A binder to the Activator of Hsp90 ATPase homologue 1/2-like C-terminal domain-containing protein from Ktedonobacterales faces a chemically mixed site. Aromatic and aliphatic side chains lie among amides, charged groups and loop backbone, so a partner has to cover nonpolar surface while compensating any polar group it takes away from water.

The target's sequence is: MPEESVTTPKIELMHIELEVPLNFTPARVFKALTQEIDAWWDKEYSTVKRGKVILEVELGKRLYEDWGHGNGTVFGMVTTVEKDKVLEIEGHLGMDKPAQGLLRFELVAQGTATLLKVTHRATGIIRPYAIHVFAQGWKNLFEVRLPAYLEQQEP

The starting design, a minibinder of 69 residues, is: MRKYTLEQAIDLGEKRAEKYFENNPDKIGDINDEKAKIAVQLQFMTYLYYTLGRKIDEDEFKSLLEELQ

The predicted pose of the binder on its target:
């Protein structure tokens, strides 16, 4: 080769979008998405500690896994809150650090129902499999587990 | 009668899963396609092993590998 082999890590972009129609009000969906997140979040996506997933819905607060005794790990920080309408969380969200992403939830009222829009945008040194894993993971969480949880909770 | 070491099996599984999605891009995110689910599980276990340094179930991995051709 006429020159030394020099590798510069490539910065990649990842973009995942889904829209989930839910036959529940935005307020009901927002509560399930936040206060009740641990009840339906798939433990397969927890760390080996199998801690409780907690989402503190206040600016600058966290989405994290609590391992007890003051131990845990942070997935991201809440950077936008509009109650029953918008929630944004910024952090690694389970990706290889130093990748950073934005997870955005938008709840669009459709009469007494909700269209839940989920957007995950990320940048960094992102391995090719990440889109496969995260696309399936988000779909399982929001198209299967969340709706099933909401339906089971109905009186 | 060839046996794979764990890392040989992981490397083969990663290649098969990537090839599956190269040949089936419409299956990305398909939670109902059995082969897509197997491919993602192999990729997730590979991530656990190489990136997070966690032990994985070798027998489970090899079983999934055989299911994805």
């Amino acid at each position: 080769m006429p020159e030394e082999s020099v590798t510069t890590p490539k910065i990649e972009l990842m973009h995942i979008e889904l829209e989930v129609p839910l036959n529940f009000t935005p307020a009901r969906v927002f509560k399930a998405l936040t206060q009740e997140i641990d009840a339906w979040w798939d433990k397969e996506y927890s760390t080996v500690k199998r801690g409780k997933v907690i989402l503190e819905v206040e600016l600058g607060k966290r989405l994290y896994e609590d391992w007890g005794h003051g131990n845990g790990t942070v997935f991201g920080m809440v950077t936008t809150v509009e109650k029953d309408k918008v929630l944004e969380i910024e952090g690694h969200l389970g990706m290889d650090k130093p990748a950073q992403g934005l997870l955005r939830f938008e709840l669009v009222a459709q009469g007494t129902a909700t269209l839940l829009k989920v957007t995950h945008r990320a940048t960094g040194i992102i391995r090719p499999y990440a889109i496969h894993v995260f696309a399936q993971g988000w779909k399982n969480l929001f198209e299967v587990r969340l709706p099933a949880y909401l339906e089971q909770q109905e009186p | 009668m060839r046996k794979y070491t764990l890392e040989q099996a992981i490397d083969l599984g990663e290649k098969r899963a990537e090839k599956y999605f190269e040949n089936n891009p419409d299956k990305i995110g398909d939670i109902n396609d059995e082969k897509a689910k197997i491919a993602v599980q192999l990729q997730f276990m590979t991530y656990l092993y190489y990136t997070l340094g966690r032990k994985i179930d070798e027998d489970e991995f090899k079983s999934l590998l055989e299911e994805l051709q």

At the outset, the binder's Phe21 in helix 1 and Ile28 in the following loop rest against target His132, while its Ile31 meets target Gln136. From helix 2, Val40, Gln43, Tyr47 and Thr51 reach the target helix bearing Tyr129 and the loops beside it. Each mutant is built on and compared with the best design so far, called the reference. All structures and binding effects here are computed, and only experiments could confirm them.

E14I, in helix 1, gives a poorer predicted binder. The original glutamate only grazes target Arg127, and the mutant cannot be placed reliably on the target. Losing a negative charge near the arginine may matter, but so faint a contact explains little.

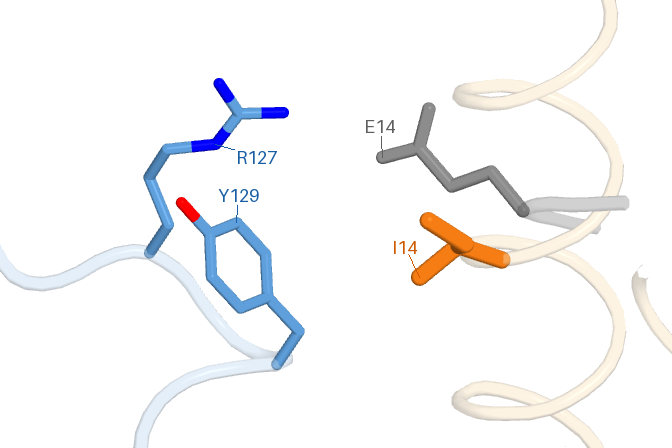
E14I is overlaid on the reference pose, with the old side chain gray, the new one orange, and target Arg127 and Tyr129 blue. The close-ups each come from a single predicted structure, whose polar contacts are dashed; the text follows the consensus of the predictions, so the two can differ.

With E14Y and the loop edit D30Y together, computed binding goes down. Aromatic rings replace carboxylates that merely brush target Arg127 and Gln136, respectively. No dependable pose emerges to show which edit is responsible.

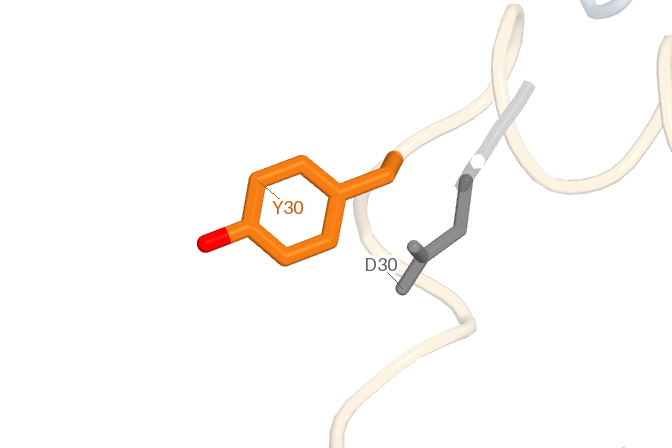
D30Y is overlaid on the reference pose, with no target residue near enough to draw.

Combining I31L, Q41R and L52K is predicted to boost binding. In the loop, Leu31 keeps isoleucine's contact with target Gln136 and extends to Lys139 and Asn140, perhaps because its branch lies farther from the backbone. Previously idle positions in helix 2 also engage: Arg41 forms a salt bridge with target Glu44, and Lys52 lies against target Thr47. The credit cannot be divided, and all three edits pass into the reference.

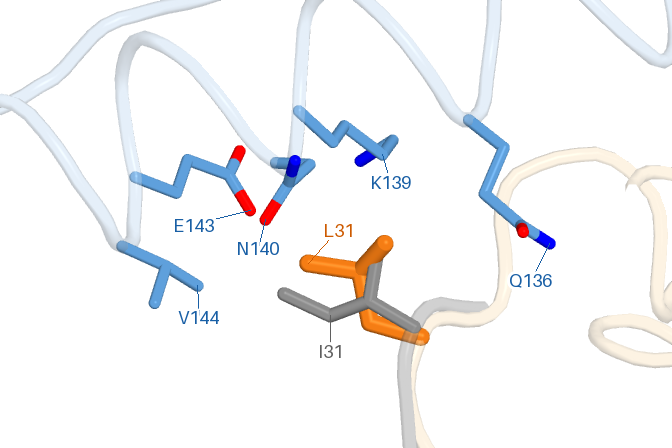
I31L is shown with target Gln136, Lys139 and Asn140.

The mutant carrying F21I, Q43M and R54Q is a far poorer predicted binder. In the reference, Phe21 touches target His132, while Gln43 hydrogen-bonds to that histidine and meets target Tyr129. Arg54, in the loop after helix 2, bonds to the backbone of target Glu44 and Ser46 and pairs with the Glu44 carboxylate. Removing a ring, an amide and a charge at once plausibly undermines both patches, though the mutant's pose is too uncertain to tell.

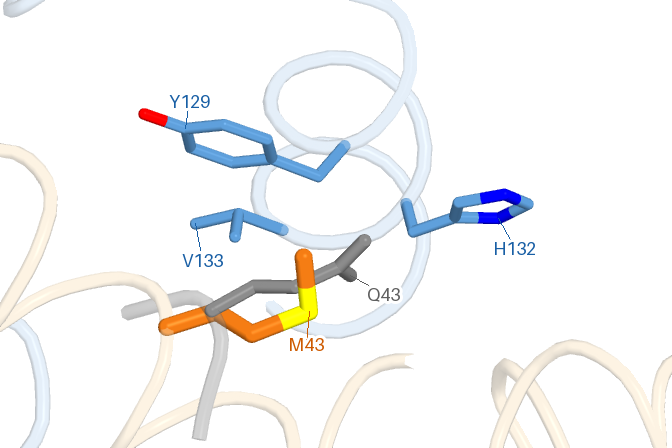
Q43M is shown with target Tyr129, His132 and Val133.

At the same positions, F21Y, Q43N and R54K are expected to reduce affinity. Tyr21 still touches target His132, but the shorter Asn43 lets go of it and retains only target Tyr129. Lys54 keeps the bond to the target's Ser46 backbone and meets Thr47, yet loses Glu44. Gains elsewhere, including a salt bridge from binder Glu14 to target Arg127, do not compensate, suggesting that similar chemistry cannot stand in for reach and geometry.

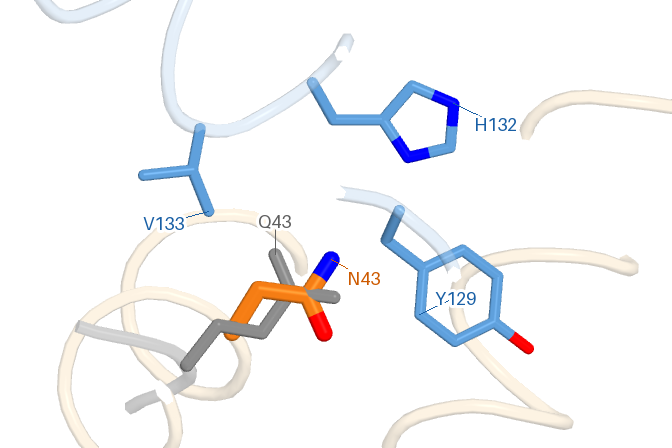
Q43N appears beside target Tyr129, His132 and Val133.

Computed binding goes up with E18L alone. Glutamate at this helix 1 position scarcely reaches target Pro128, whereas leucine settles against it. Proline's ring offers a hydrocarbon surface and no hydrogen-bond donor, so it probably suits an aliphatic neighbor better than a carboxylate. Leu18 joins the reference.

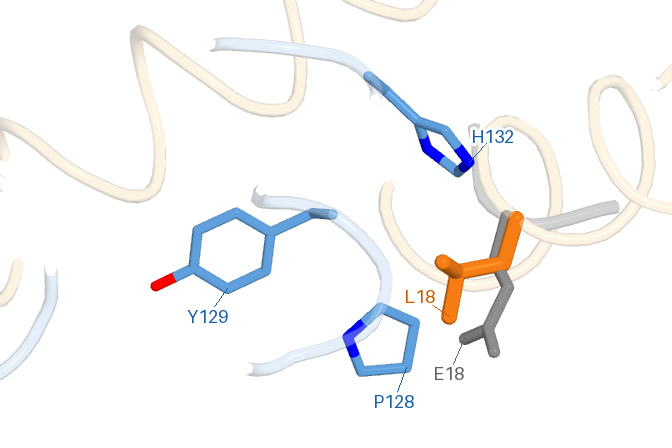
E18L is shown with target Pro128, Tyr129 and His132.

The loop edit G29F is predicted to diminish binding. Phenylalanine makes real contact with target Ala135 and Lys139, which glycine only skims, but binder Ile28 loses target Ile131 and binder Val40 loses target His132. Although other contacts form, the loop may need glycine's small size or backbone freedom to sit well.

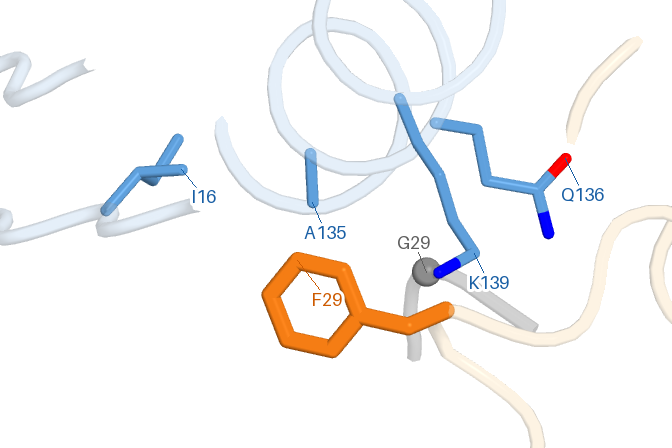
G29F is shown with target Ala135, Gln136 and Lys139.

V40N with Q43L, both in helix 2, makes a better predicted binder. Asn40 keeps target Gln136 but gives up valine's contacts with His132 and Val133. Leu43 lies against target Tyr129 and His132 as glutamine does, without the hydrogen bond. Meanwhile binder Thr46 gains target Tyr129, and binder Tyr47 gains target Val133 and Phe134. Better nonpolar seating of the helix may outweigh the lost bond, and the edits are carried forward as a pair.

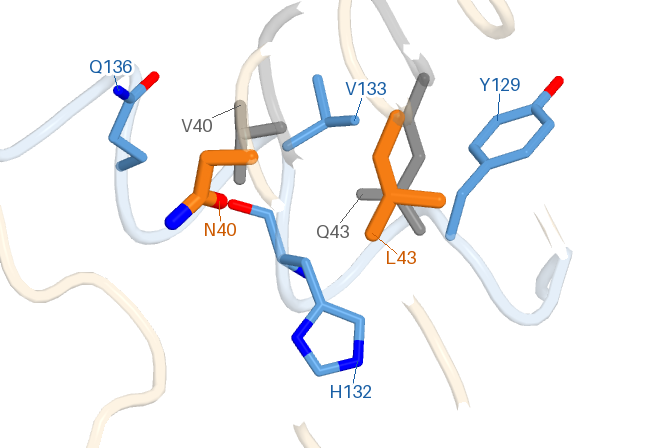
Q43L and V40N face target Tyr129, His132, Val133 and Gln136.

Together, I28T and K35E are expected to enhance affinity. In the loop, Thr28 preserves isoleucine's contact with target His132, adds a hydrogen bond to it and touches target Ile131, a fitting role for a side chain with both hydroxyl and methyl groups. Binder Thr51 also gains a hydrogen bond to target Tyr129. Position 35 in helix 2 has no lasting contact before or after, though an indirect contribution remains possible. Both edits enter the reference.

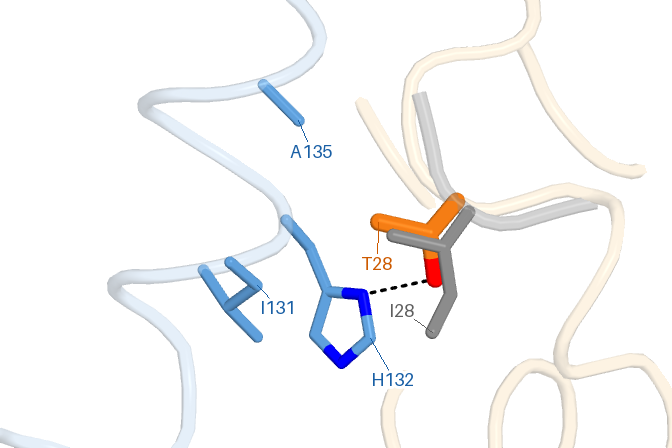
I28T is shown with target Ile131, His132 and Ala135.

T51F, in helix 2, yields a poorer predicted binder. Threonine hydrogen-bonds to target Asp96 and Tyr129; phenylalanine spreads over target Gly94, Met95 and Asp96 but can make neither bond. Binder Thr46 also loses target Tyr129. The extra surface apparently does not repay the loss of a well-placed hydroxyl.

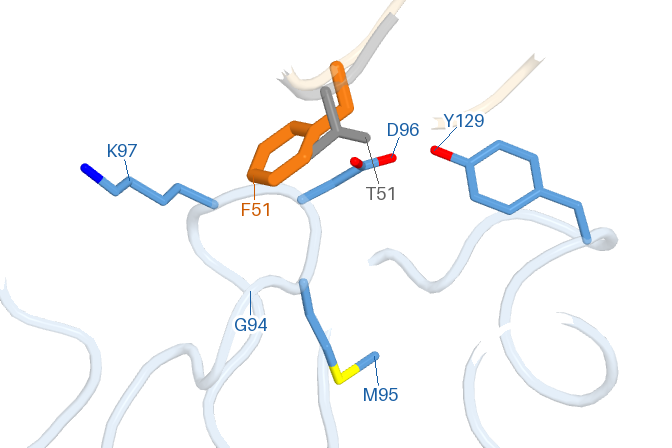
T51F is shown with target Gly94, Met95, Asp96 and Tyr129.

Y50E leaves computed binding about the same. Tyrosine at this helix 2 position hardly engages the target, while glutamate forms a salt bridge with target Arg127 and a hydrogen bond to Tyr129. Binder Thr51, however, loses its own bond to that tyrosine. This exchange, along with the cost of dehydrating a charge, may cancel the gain. The reference keeps Tyr50.

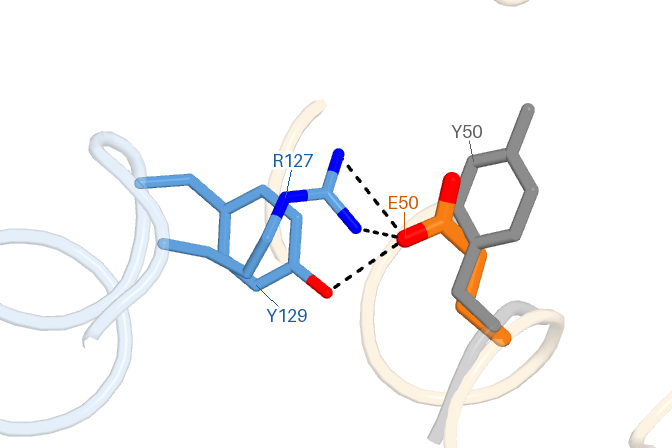
Y50E appears beside target Arg127 and Tyr129.

With G29F, L31E and N40F, computed binding goes down sharply. Phe29 engages target Gln136 more fully than glycine, and Phe40 adds target Val133. But Glu31 abandons leucine's patch on target Gln136, Lys139 and Asn140, and binder Thr28 comes away from target Ile131 and His132. A dislodged loop is a likely cause, though no single edit can be blamed.

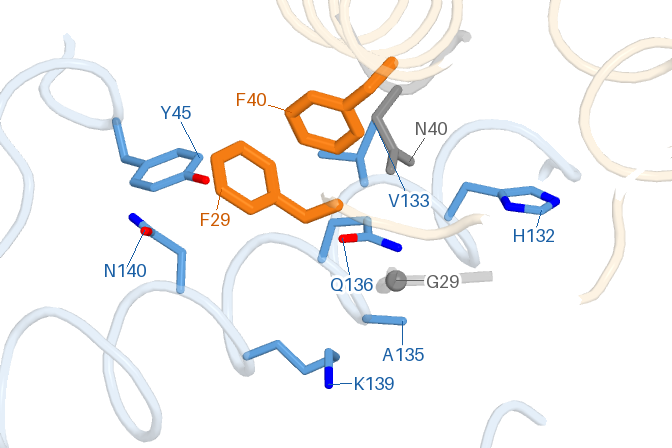
N40F and G29F are shown with target His132, Val133, Gln136 and Lys139.

R41L plus Y47R is predicted to diminish binding greatly. Leu41 forfeits the salt bridge to target Glu44. Arg47 retains tyrosine's hydrogen bond to the target's Gly94 backbone and still meets Tyr129 and Phe134, but no longer nestles against Gly94 or Val133. The missing ion pair, the missing ring or both could be responsible.

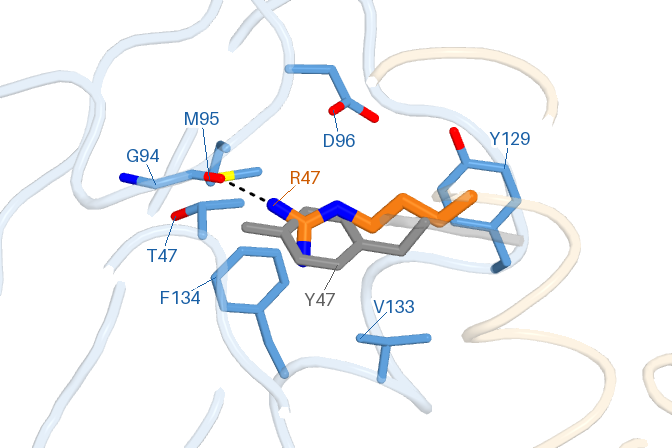
Y47R is shown with target Gly94, Tyr129, Val133 and Phe134.

The E14R and L43A mutant is a much poorer predicted binder. Arg14 leans on target Tyr129, which glutamate only brushes, while Ala43 keeps that tyrosine but falls short of target His132. Binder Tyr47 also shifts its hydrogen bond from the backbone of target Gly94 to that of Asp96. Alanine may leave the interface underfilled, although the charge reversal could contribute too.

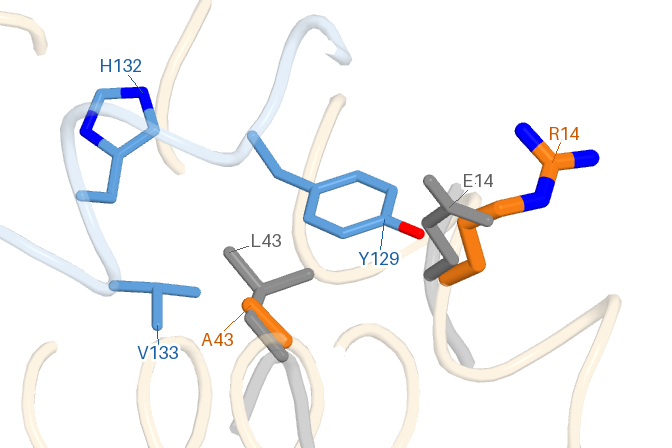
L43A and E14R are shown with target Tyr129, His132 and Val133.

Pairing L31E with R54D is expected to reduce affinity substantially. Of leucine's contacts, Glu31 keeps only a glancing touch on target Gln136. Asp54 loses arginine's bonds to the backbone of target Glu44 and Ser46, as might be expected of a short carboxylate that cannot donate to carbonyls. Both binder loops thus seem to lose their footing.

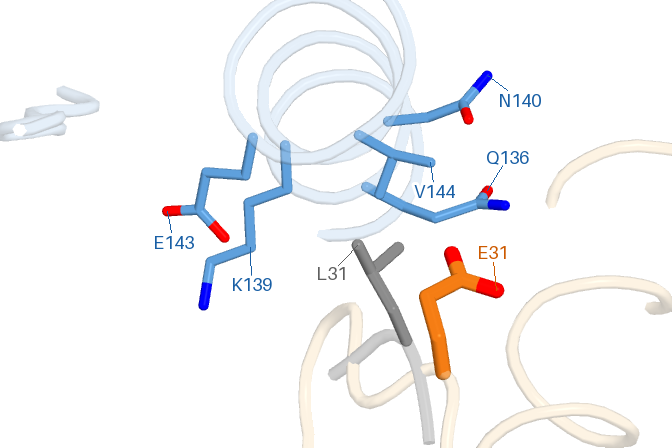
L31E appears beside target Gln136, Lys139 and Asn140.

Computed binding goes down steeply with L18W and L43F. Trp18 adds target Tyr129 to the Pro128 contact, and Phe43 touches target Tyr129 and His132 just as leucine does. The losses lie elsewhere, including the hydrogen bonds from binder Thr28 to target His132 and from binder Thr51 to target Tyr129. One or both rings may push neighboring groups out of alignment.

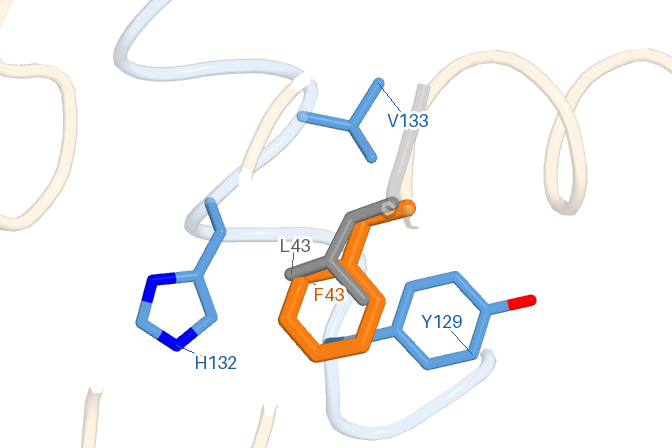
L43F is shown with target Tyr129, His132 and Val133.

R41Y with L43S gives a far poorer predicted binder. The edits remove the charge that pairs with target Glu44 and the hydrocarbon that covers target Tyr129 and His132. Either loss could matter, but there is no trustworthy pose from which to read new contacts.

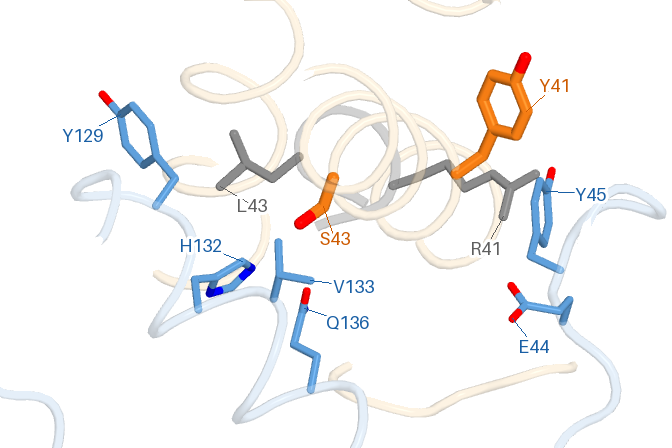
L43S and R41Y are shown with target Glu44, Tyr45, Tyr129 and His132.

The best design overall carries E18L, I28T, I31L, K35E, V40N, Q41R, Q43L and L52K. It is a far better predicted binder than the starting design, and its interface is modelled with confidence.

Its sequence is: MRKYTLEQAIDLGEKRALKYFENNPDKTGDLNDEEAKIANRLLFMTYLYYTKGRKIDEDEFKSLLEELQ

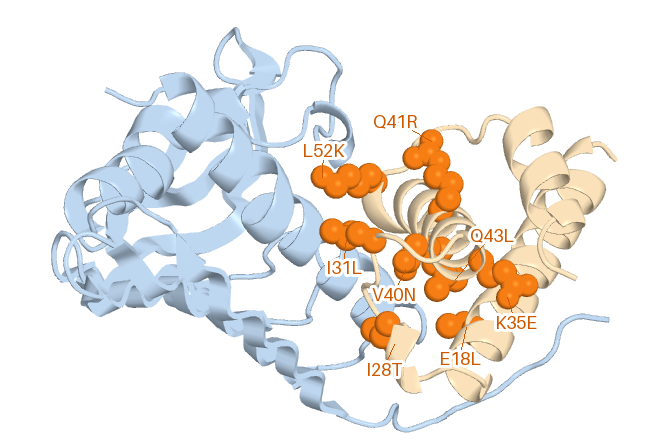
The whole final complex shows the target in pale blue, the binder in pale orange, and side chains that differ from the start as orange spheres.

The predictions favor a binder that covers the target's stretch from Pro128 to Asn140 with well-fitted nonpolar groups. Leucine serves at binder positions 18, 31 and 43, with Phe21 against target His132 and Asn40 against target Gln136. Binder Tyr47 supplies both a ring for target Tyr129, Val133 and Phe134 and a hydrogen bond to the Gly94 backbone. Around this core, small hydroxyl-bearing residues are favored: Thr28 for target His132, and Thr51 for target Asp96 and Tyr129. Long, positive side chains at binder positions 41, 52 and 54 complement the target's Glu44 to Thr47 segment.

The predictions disfavor phenylalanine at binder positions 29 and 51 and isoleucine at 14. Less certainly, because those edits come in combinations, they argue against acids at 31 and 54, very small or aromatic residues at 43, and giving up Arg41, Tyr47 or Arg54. At this site, extra contact from a bulky side chain tends not to improve computed binding when it costs the neighboring residues their fit.